Q: The target is an S1-like domain-containing protein from the Parcubacteria group.

Its sequence is: MNEKEPVVYGTVMEVLPNTLFRVVLDGATEPIIAYLAGKMRKFRIRVLIGDKVELITDPYGGRARITRRKTESSGSGPRPARRRK

The starting antibody Fv, numbered sequentially along each chain, is: VH: EVQLLESGGGLVQPGGSLRLSCAASGFTFKNYIDSWVRQAPGKGLEWVSSIISTSGYIYYADSVKGRFTISRDNSKNTLYLQMNSLRAEDTAVYYCARVQEFLYPSPGDVAVWGQGTTVTVSS VL: QAVLTQPASLSASPGASASLTCTLRSGIDVDFDAVYWYQQKPGSPPQYLLRYFSDSSKQQGSGVPSRFSGSKDASANAGILLISGLQSEDEADYYCMIGDDSGEVFGGGTKLTVL

Here is the predicted structure of the unmutated complex.
């Protein structure tokens, strides 16, 4: 009868202030704003540029909720800035 | 011109059933959320159910879960609400509404409402 | 506590401005929701007015006069519908709406009287 709330996948393009993220969904060209689900914050799961994430979007227009990080921390995305040592 | 037109309302006894229809026309895009929203006499707007065009995911208000079923026939561009086990508190004008999915904007109004169809549940 | 709270009524004079508030429950941050506004006149269906997420992400309904505008008051955790240059035809019920994880949520509506 009711199906599970659909999830989407994307790649983190930018880490923003206040634990927000700019994410490009698979197959999309425009990024969206996302935040970590409470469970991920409770367990201090870190999300970095290039990470593949699972999200639930808000079809009425709000932040998407990142519900899982995939095991790989970087994919084909841009390399982090030189500020790393 | 975009339009939503509801039909199927009427007088029914408690425990009865009705099927509402909402015919959509003039829309050029398919990235939307179709909803039923009702308004009891003298009261505010109460959301009933929605179906998301891109995923087919369905939401129900707690007050109607298990009694009402939303569905859509894409070939007829028509939204339905099957209402079973009707109660007096289901008496209302039932509107259909269509909202563009936020991530897929298109020209025109973000939201459109129909004219409503009246459901009266009384003994 | 209701998810969205609107004052039941508001009065203002012709030519003045009315600021209609839609306050979100604690735990829901207005900065992260698009707020939808609808007008309903007696005997008529609701009509879409506008949607406001931010100044860069907003949409005015076709035929809706520019004297209607949306904004947010973050300190009050509220969406705002501003109606300037009030006219007698602006007398109506006004509803706000947001999406949440379980569907749509409407405020209780504000009856605007233009005296």
């Amino acid at each position: 009868m009711n199906e599970k709330e659909p999830v989407v996948y994307g790649t983190v393009m930018e880490v923003l202030p206040n634990t927000l993220f700019r994410v490009v969904l698979d197959g999309a060209t425009e990024p969206i704003i996302a935040y970590l689900a409470g469970k991920m914050r409770k367990f201090r799961i870190r999300v970095l540029i290039g990470d593949k994430v699972e999200l639930i979007t808000d079809p009425y227009g709000g932040r998407a909720r990142i519900t899982r990080r995939k095991t790989e921390s970087s994919g084909s995305g841009p390399r982090p800035a030189r500020r790393r040592k | 011109e975009v339009q939503l037109l509801e039909s199927g309302g009427g007088l029914v006894q408690p425990g009865g059933s009705l099927r509402l229809s909402c015919a959509a026309s003039g829309f050029t895009f398919k990235n939307y959320i179709d909803s039923w929203v009702r308004q009891a006499p003298g009261k505010g707007l109460e959301w009933v159910s929605s179906i998301i065009s891109t995923s087919g995911y369905i939401y129900y208000a707690d007050s109607v879960k298990g009694r009402f079923t939303i569905s859509r026939d894409n070939s007829k561009n028509t939204l339905y609400l099957q209402m079973n086990s009707l109660r007096a508190e289901d008496t209302a004008v039932y509107y259909c509404a269509r909202v563009q999915e936020f991530l897929y904007p298109s020209p025109g109004d973000v939201a459109v409402w129909g004219q409503g169809t009246t459901v009266t549940v009384s003994s | 506590q209701a998810v969205l709270t609107q004052p039941a009524s508001l009065s203002a004079s012709p030519g003045a401005s009315a600021s209609l508030t839609c306050t979100l429950r604690s735990g829901i941050d207005v900065d992260f929701d698009a707020v939808y506004w609808y007008q309903q006149k007696p005997g008529s269906p609701p009509q879409y007015l506008l949607r406001y997420f931010s100044d860069s992400s907003k949409q005015q309904g076709s035929g809706v006069p520019s004297r209607f505008s949306g904004s947010k008051d973050a300190s009050a955790n509220a969406g705002i519908l501003l109606i300037s240059g009030l006219q007698s035809e602006d007398e109506a019920d006004y509803y706000c709406m947001i999406g949440d994880d379980s569907g749509e949520v409407f405020g209780g509506g504000t009856k605007l009287t233009v005296l």

A: Every structure and binding outcome here comes from computation, not from experiment.

Q: Light-chain G99, in CDR-L3, only grazes target D58 and Y60. What does G99L do?

A: It brings a large predicted loss against the starting design, and the mutant has no reliable pose. There is probably too little room for leucine so near the target's loop.

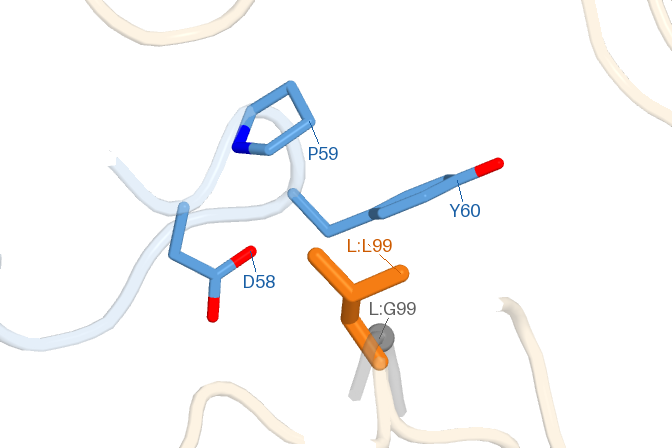
Light-chain G99L is laid onto the earlier pose beside target D58, P59 and Y60, with the old residue gray, the new one orange and the target blue. Only one of the repeated predictions is pictured each time, with dashes for its possible hydrogen bonds; the discussion ignores those that don't recur across predictions.

Q: Light-chain Y36, in CDR-L1, rests against target Y60 and hydrogen-bonds to its backbone. How does Y36F fare?

A: It scores about level with the start, which stays the running best. Phenylalanine keeps the packing but drops the hydrogen bond, and heavy-chain Y57 loses touch with target K4. The hydroxyl appears dispensable.

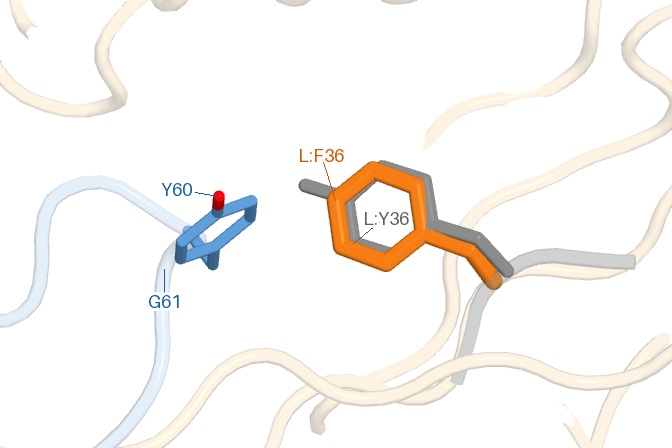
Light-chain Y36F is shown with target Y60 and G61.

Q: Heavy-chain V99, in CDR-H3, also lies against target Y60. What about V99I?

A: Predicted binding hardly changes, so the swap is not kept. Isoleucine still meets target Y60, although light-chain M97 no longer does. The extra carbon seems to offer no net benefit.

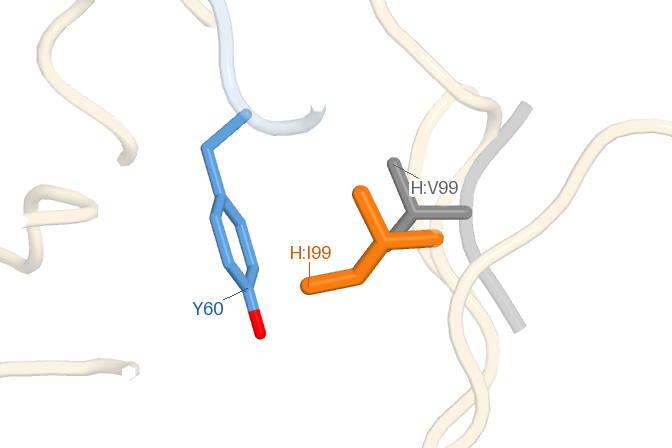
Heavy-chain V99I is shown with target Y60.

Q: Light-chain E104, in CDR-L3, both packs against and hydrogen-bonds to target Y60. What happens with E104W?

A: The swap is predicted to weaken binding greatly, and no dependable pose emerges. Tryptophan's bulk, the missing carboxylate or both could be responsible.

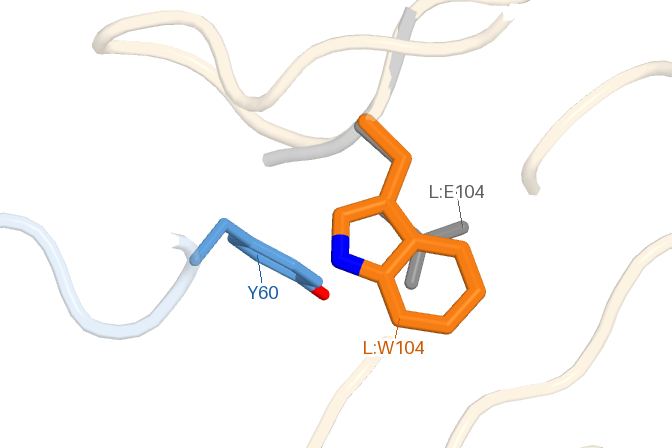
Light-chain E104W is laid onto the earlier pose beside target Y60.

Q: Heavy-chain S55, in CDR-H2, contacts target P6. How does S55K compare?

A: It roughly ties with the running best and is set aside. Lysine leaves target P6 to pack against target E3 and form a salt bridge with it, while heavy-chain Y57 loses target K4. The new contacts may simply offset the lost ones.

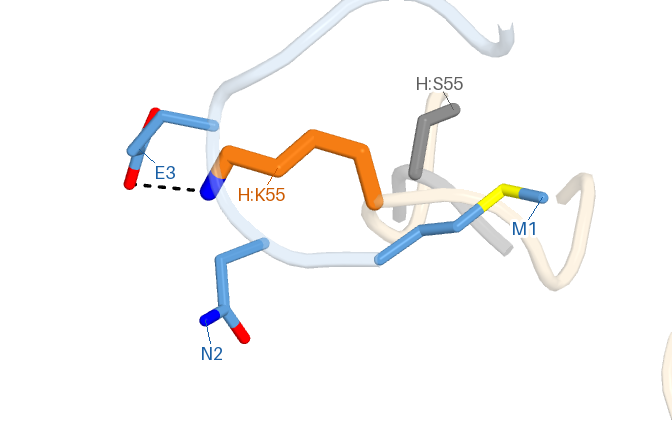
Heavy-chain S55K is shown with target M1, N2 and E3, with the old binder laid onto the new pose.

Q: Back at heavy-chain V99, against target Y60, what does V99Y give?

A: There is no appreciable predicted change, so valine stays. Tyrosine packs against the same target residue. With valine, isoleucine and tyrosine scoring alike, this position looks tolerant of size.

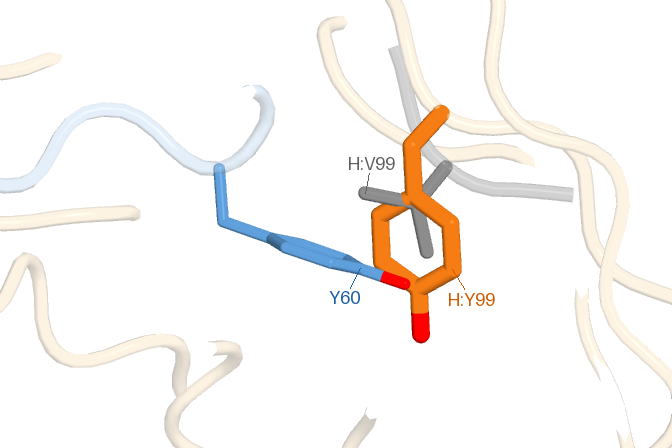
Heavy-chain V99Y is shown with target Y60.

Q: Heavy-chain I33, in CDR-H1, sits against target P59 and Y60. What comes of I33V?

A: It is predicted to boost binding, and this mutant becomes the running best. Valine touches the same two residues, so the contacts do not explain the gain. A smaller branched side chain may let the target's loop settle more comfortably.

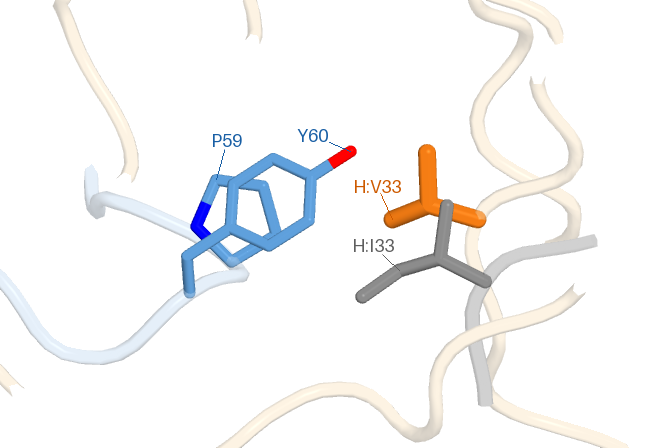
Heavy-chain I33V is shown with target P59 and Y60.

Q: With that swap carried forward, what about light-chain D100L? This CDR-L3 aspartate makes no lasting contact with the target.

A: The mutant scores far below the running best and cannot be placed on the target with confidence. Direct contacts offer no explanation. Aspartate might support the shape of CDR-L3, where neighboring light-chain D101 forms a salt bridge with target R65.

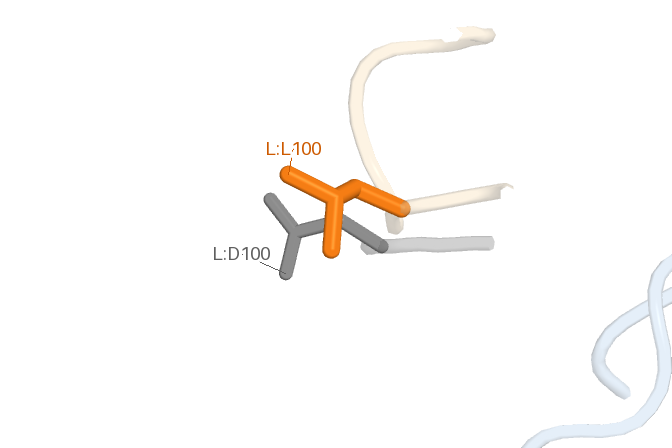
Light-chain D100L is shown with no target residue near enough to draw.

Q: Light-chain E104 has that hydrogen bond and packing with target Y60. How does E104L do?

A: The predicted loss is large, again with no trustworthy pose. Leucine is much smaller than tryptophan, so bulk alone is an unlikely cause. Both swaps remove the carboxylate, suggesting that its hydrogen bond or charge matters.

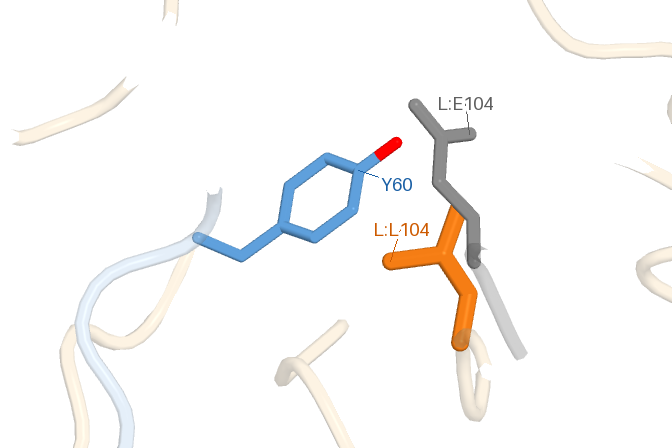
Light-chain E104L is shown with target Y60.

Q: Heavy-chain Y57, in CDR-H2, lies along target E3, K4, E5 and P6 in the running best. What does Y57N do?

A: It is predicted to diminish binding sharply, leaving the pose uncertain. Asparagine probably cannot replace the broad surface that the ring offers the target's N-terminal stretch.

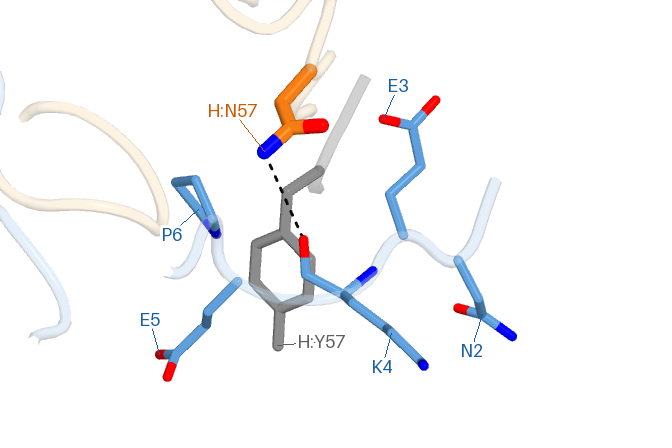
Heavy-chain Y57N is shown with target N2, E3, K4, E5 and P6.

Q: Light-chain F53, in CDR-L2, just brushes target G61. What about F53Q?

A: This mutant scores far below the running best, and no convincing complex is modelled. So faint a contact hardly accounts for that. The ring may instead help hold nearby antibody loops in place.

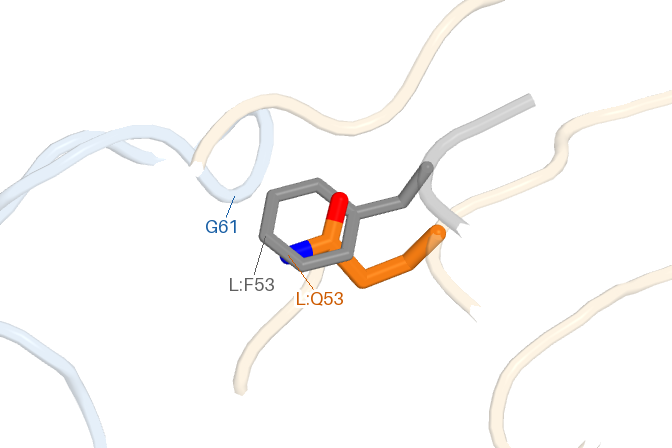
Light-chain F53Q is shown with target G61.

Q: Returning to heavy-chain Y57 and its contacts from target E3 to P6, how does Y57S fare?

A: It is a predicted loss, though milder than with asparagine. Serine makes no consistent contact with the target. Both small polar replacements point to the ring's packing as important, but the contacts do not show why they differ.

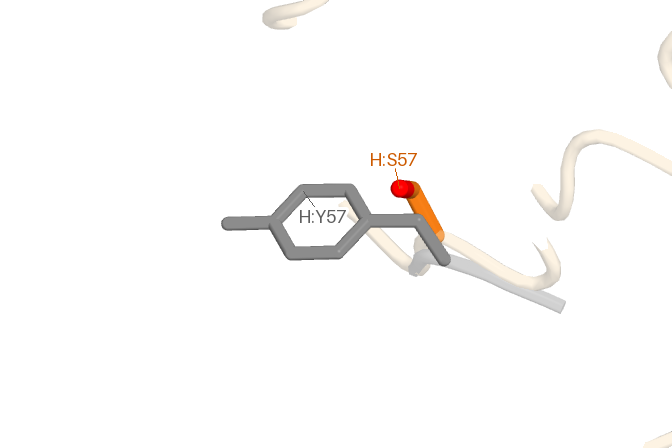
Heavy-chain Y57S is shown with the old binder laid onto the new pose and no target residue drawn.

Q: Heavy-chain S35, in CDR-H1, makes only glancing contact with target Y60. What happens with S35K?

A: Lysine is predicted to weaken binding severely, and the pose is unresolved. A long, charged side chain probably cannot be accommodated so close to where that tyrosine sits.

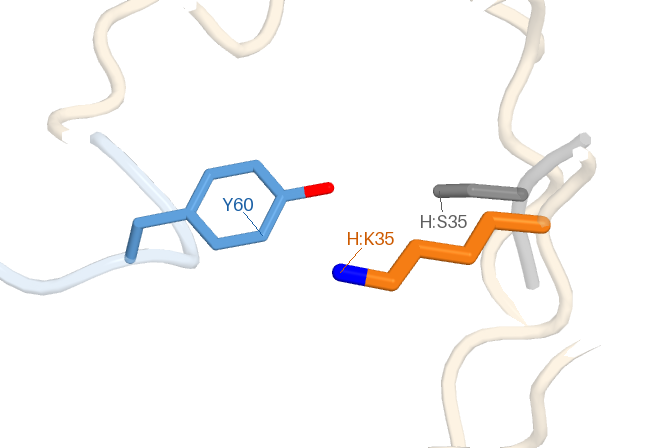
Heavy-chain S35K is laid onto the earlier pose beside target Y60.

Q: Light-chain F53 still skims target G61. What does F53Y give?

A: It scores above the running best and is carried forward with heavy-chain I33V. Tyrosine lightly touches target I33 as well as G61. Taken with the glutamine mutant, this suggests that an aromatic ring matters here, with the hydroxyl perhaps adding useful reach.

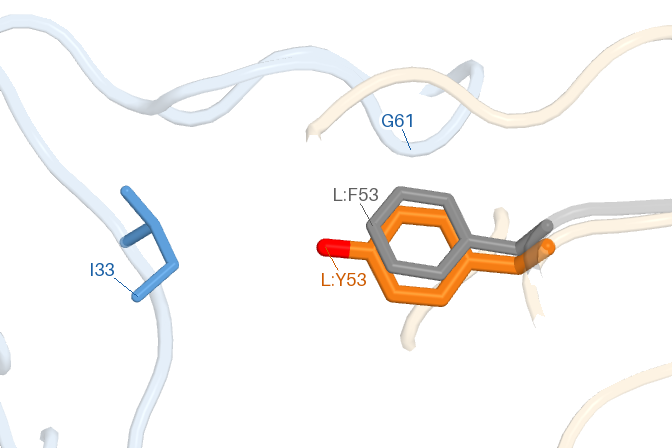
Light-chain F53Y is shown with target I33 and G61.

Q: Light-chain G103, in CDR-L3, scarcely meets target Y60. How does G103K compare?

A: It is predicted to strengthen binding, making this mutant the running best. Lysine itself still only grazes target Y60, but contacts change elsewhere. Light-chain S102 gains a hydrogen bond to the backbone of target T57, and another from its own backbone to target D58. Heavy-chain S50 regains a hydrogen bond to target Y60 seen in the starting design, and light-chain D33 no longer sits near the like-charged target D58. The benefit is probably indirect, through a shift in how the loops meet.

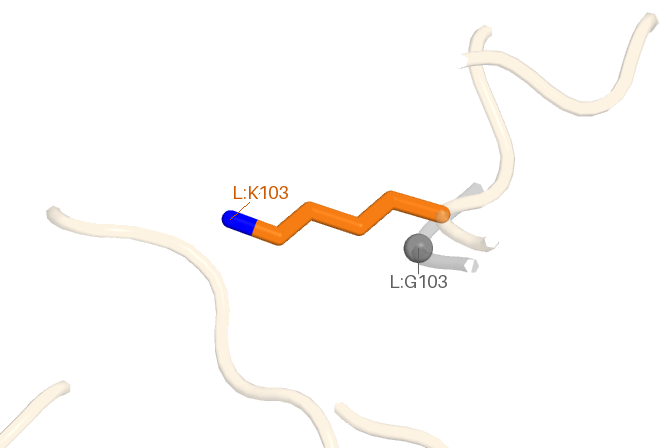
Light-chain G103K is shown with no target residue near enough to draw.

Q: Which design is best overall?

A: It combines heavy-chain I33V with light-chain F53Y and G103K. It scores far above the start, and its interface is predicted with confidence.

Its sequence is: VH: EVQLLESGGGLVQPGGSLRLSCAASGFTFKNYVDSWVRQAPGKGLEWVSSIISTSGYIYYADSVKGRFTISRDNSKNTLYLQMNSLRAEDTAVYYCARVQEFLYPSPGDVAVWGQGTTVTVSS VL: QAVLTQPASLSASPGASASLTCTLRSGIDVDFDAVYWYQQKPGSPPQYLLRYYSDSSKQQGSGVPSRFSGSKDASANAGILLISGLQSEDEADYYCMIGDDSKEVFGGGTKLTVL

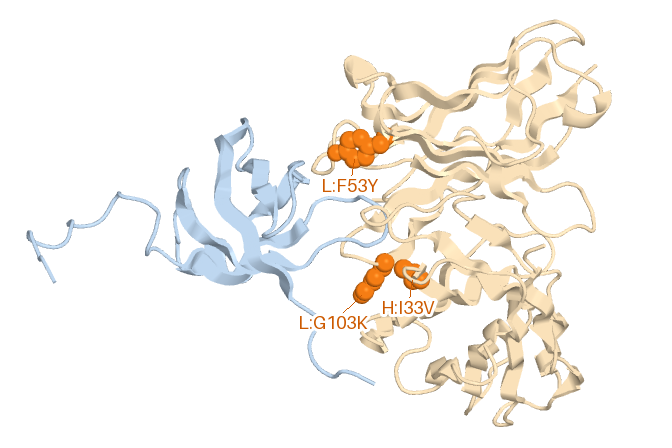
The whole final complex is shown with the target pale blue, the binder pale orange and the side chains that differ from the start as orange spheres.

Q: What does this target want from a binder?

A: The predictions favor a close fit around target P59 and Y60. Heavy-chain V33, I52, V99 and F102 supply nonpolar packing, with valine preferred over isoleucine at heavy-chain position 33. Heavy-chain S50 and light-chain Y36 and E104 hydrogen-bond to target Y60; the glutamate appears important, while the light-chain Y36 hydroxyl looks optional.

Around that core, they favor a broad ring at heavy-chain Y57 for the target's N-terminal stretch, tyrosine at light-chain position 53 and lysine at light-chain position 103. The best model also pairs light-chain D101 with target R65 and Y35, and light-chain S102 with target T57 and D58.

They argue against large side chains in place of light-chain G99 or heavy-chain S35, hydrophobic replacements for light-chain D100 or E104, and removing the ring at heavy-chain position 57 or light-chain position 53. A residue with little target contact is not necessarily free to change.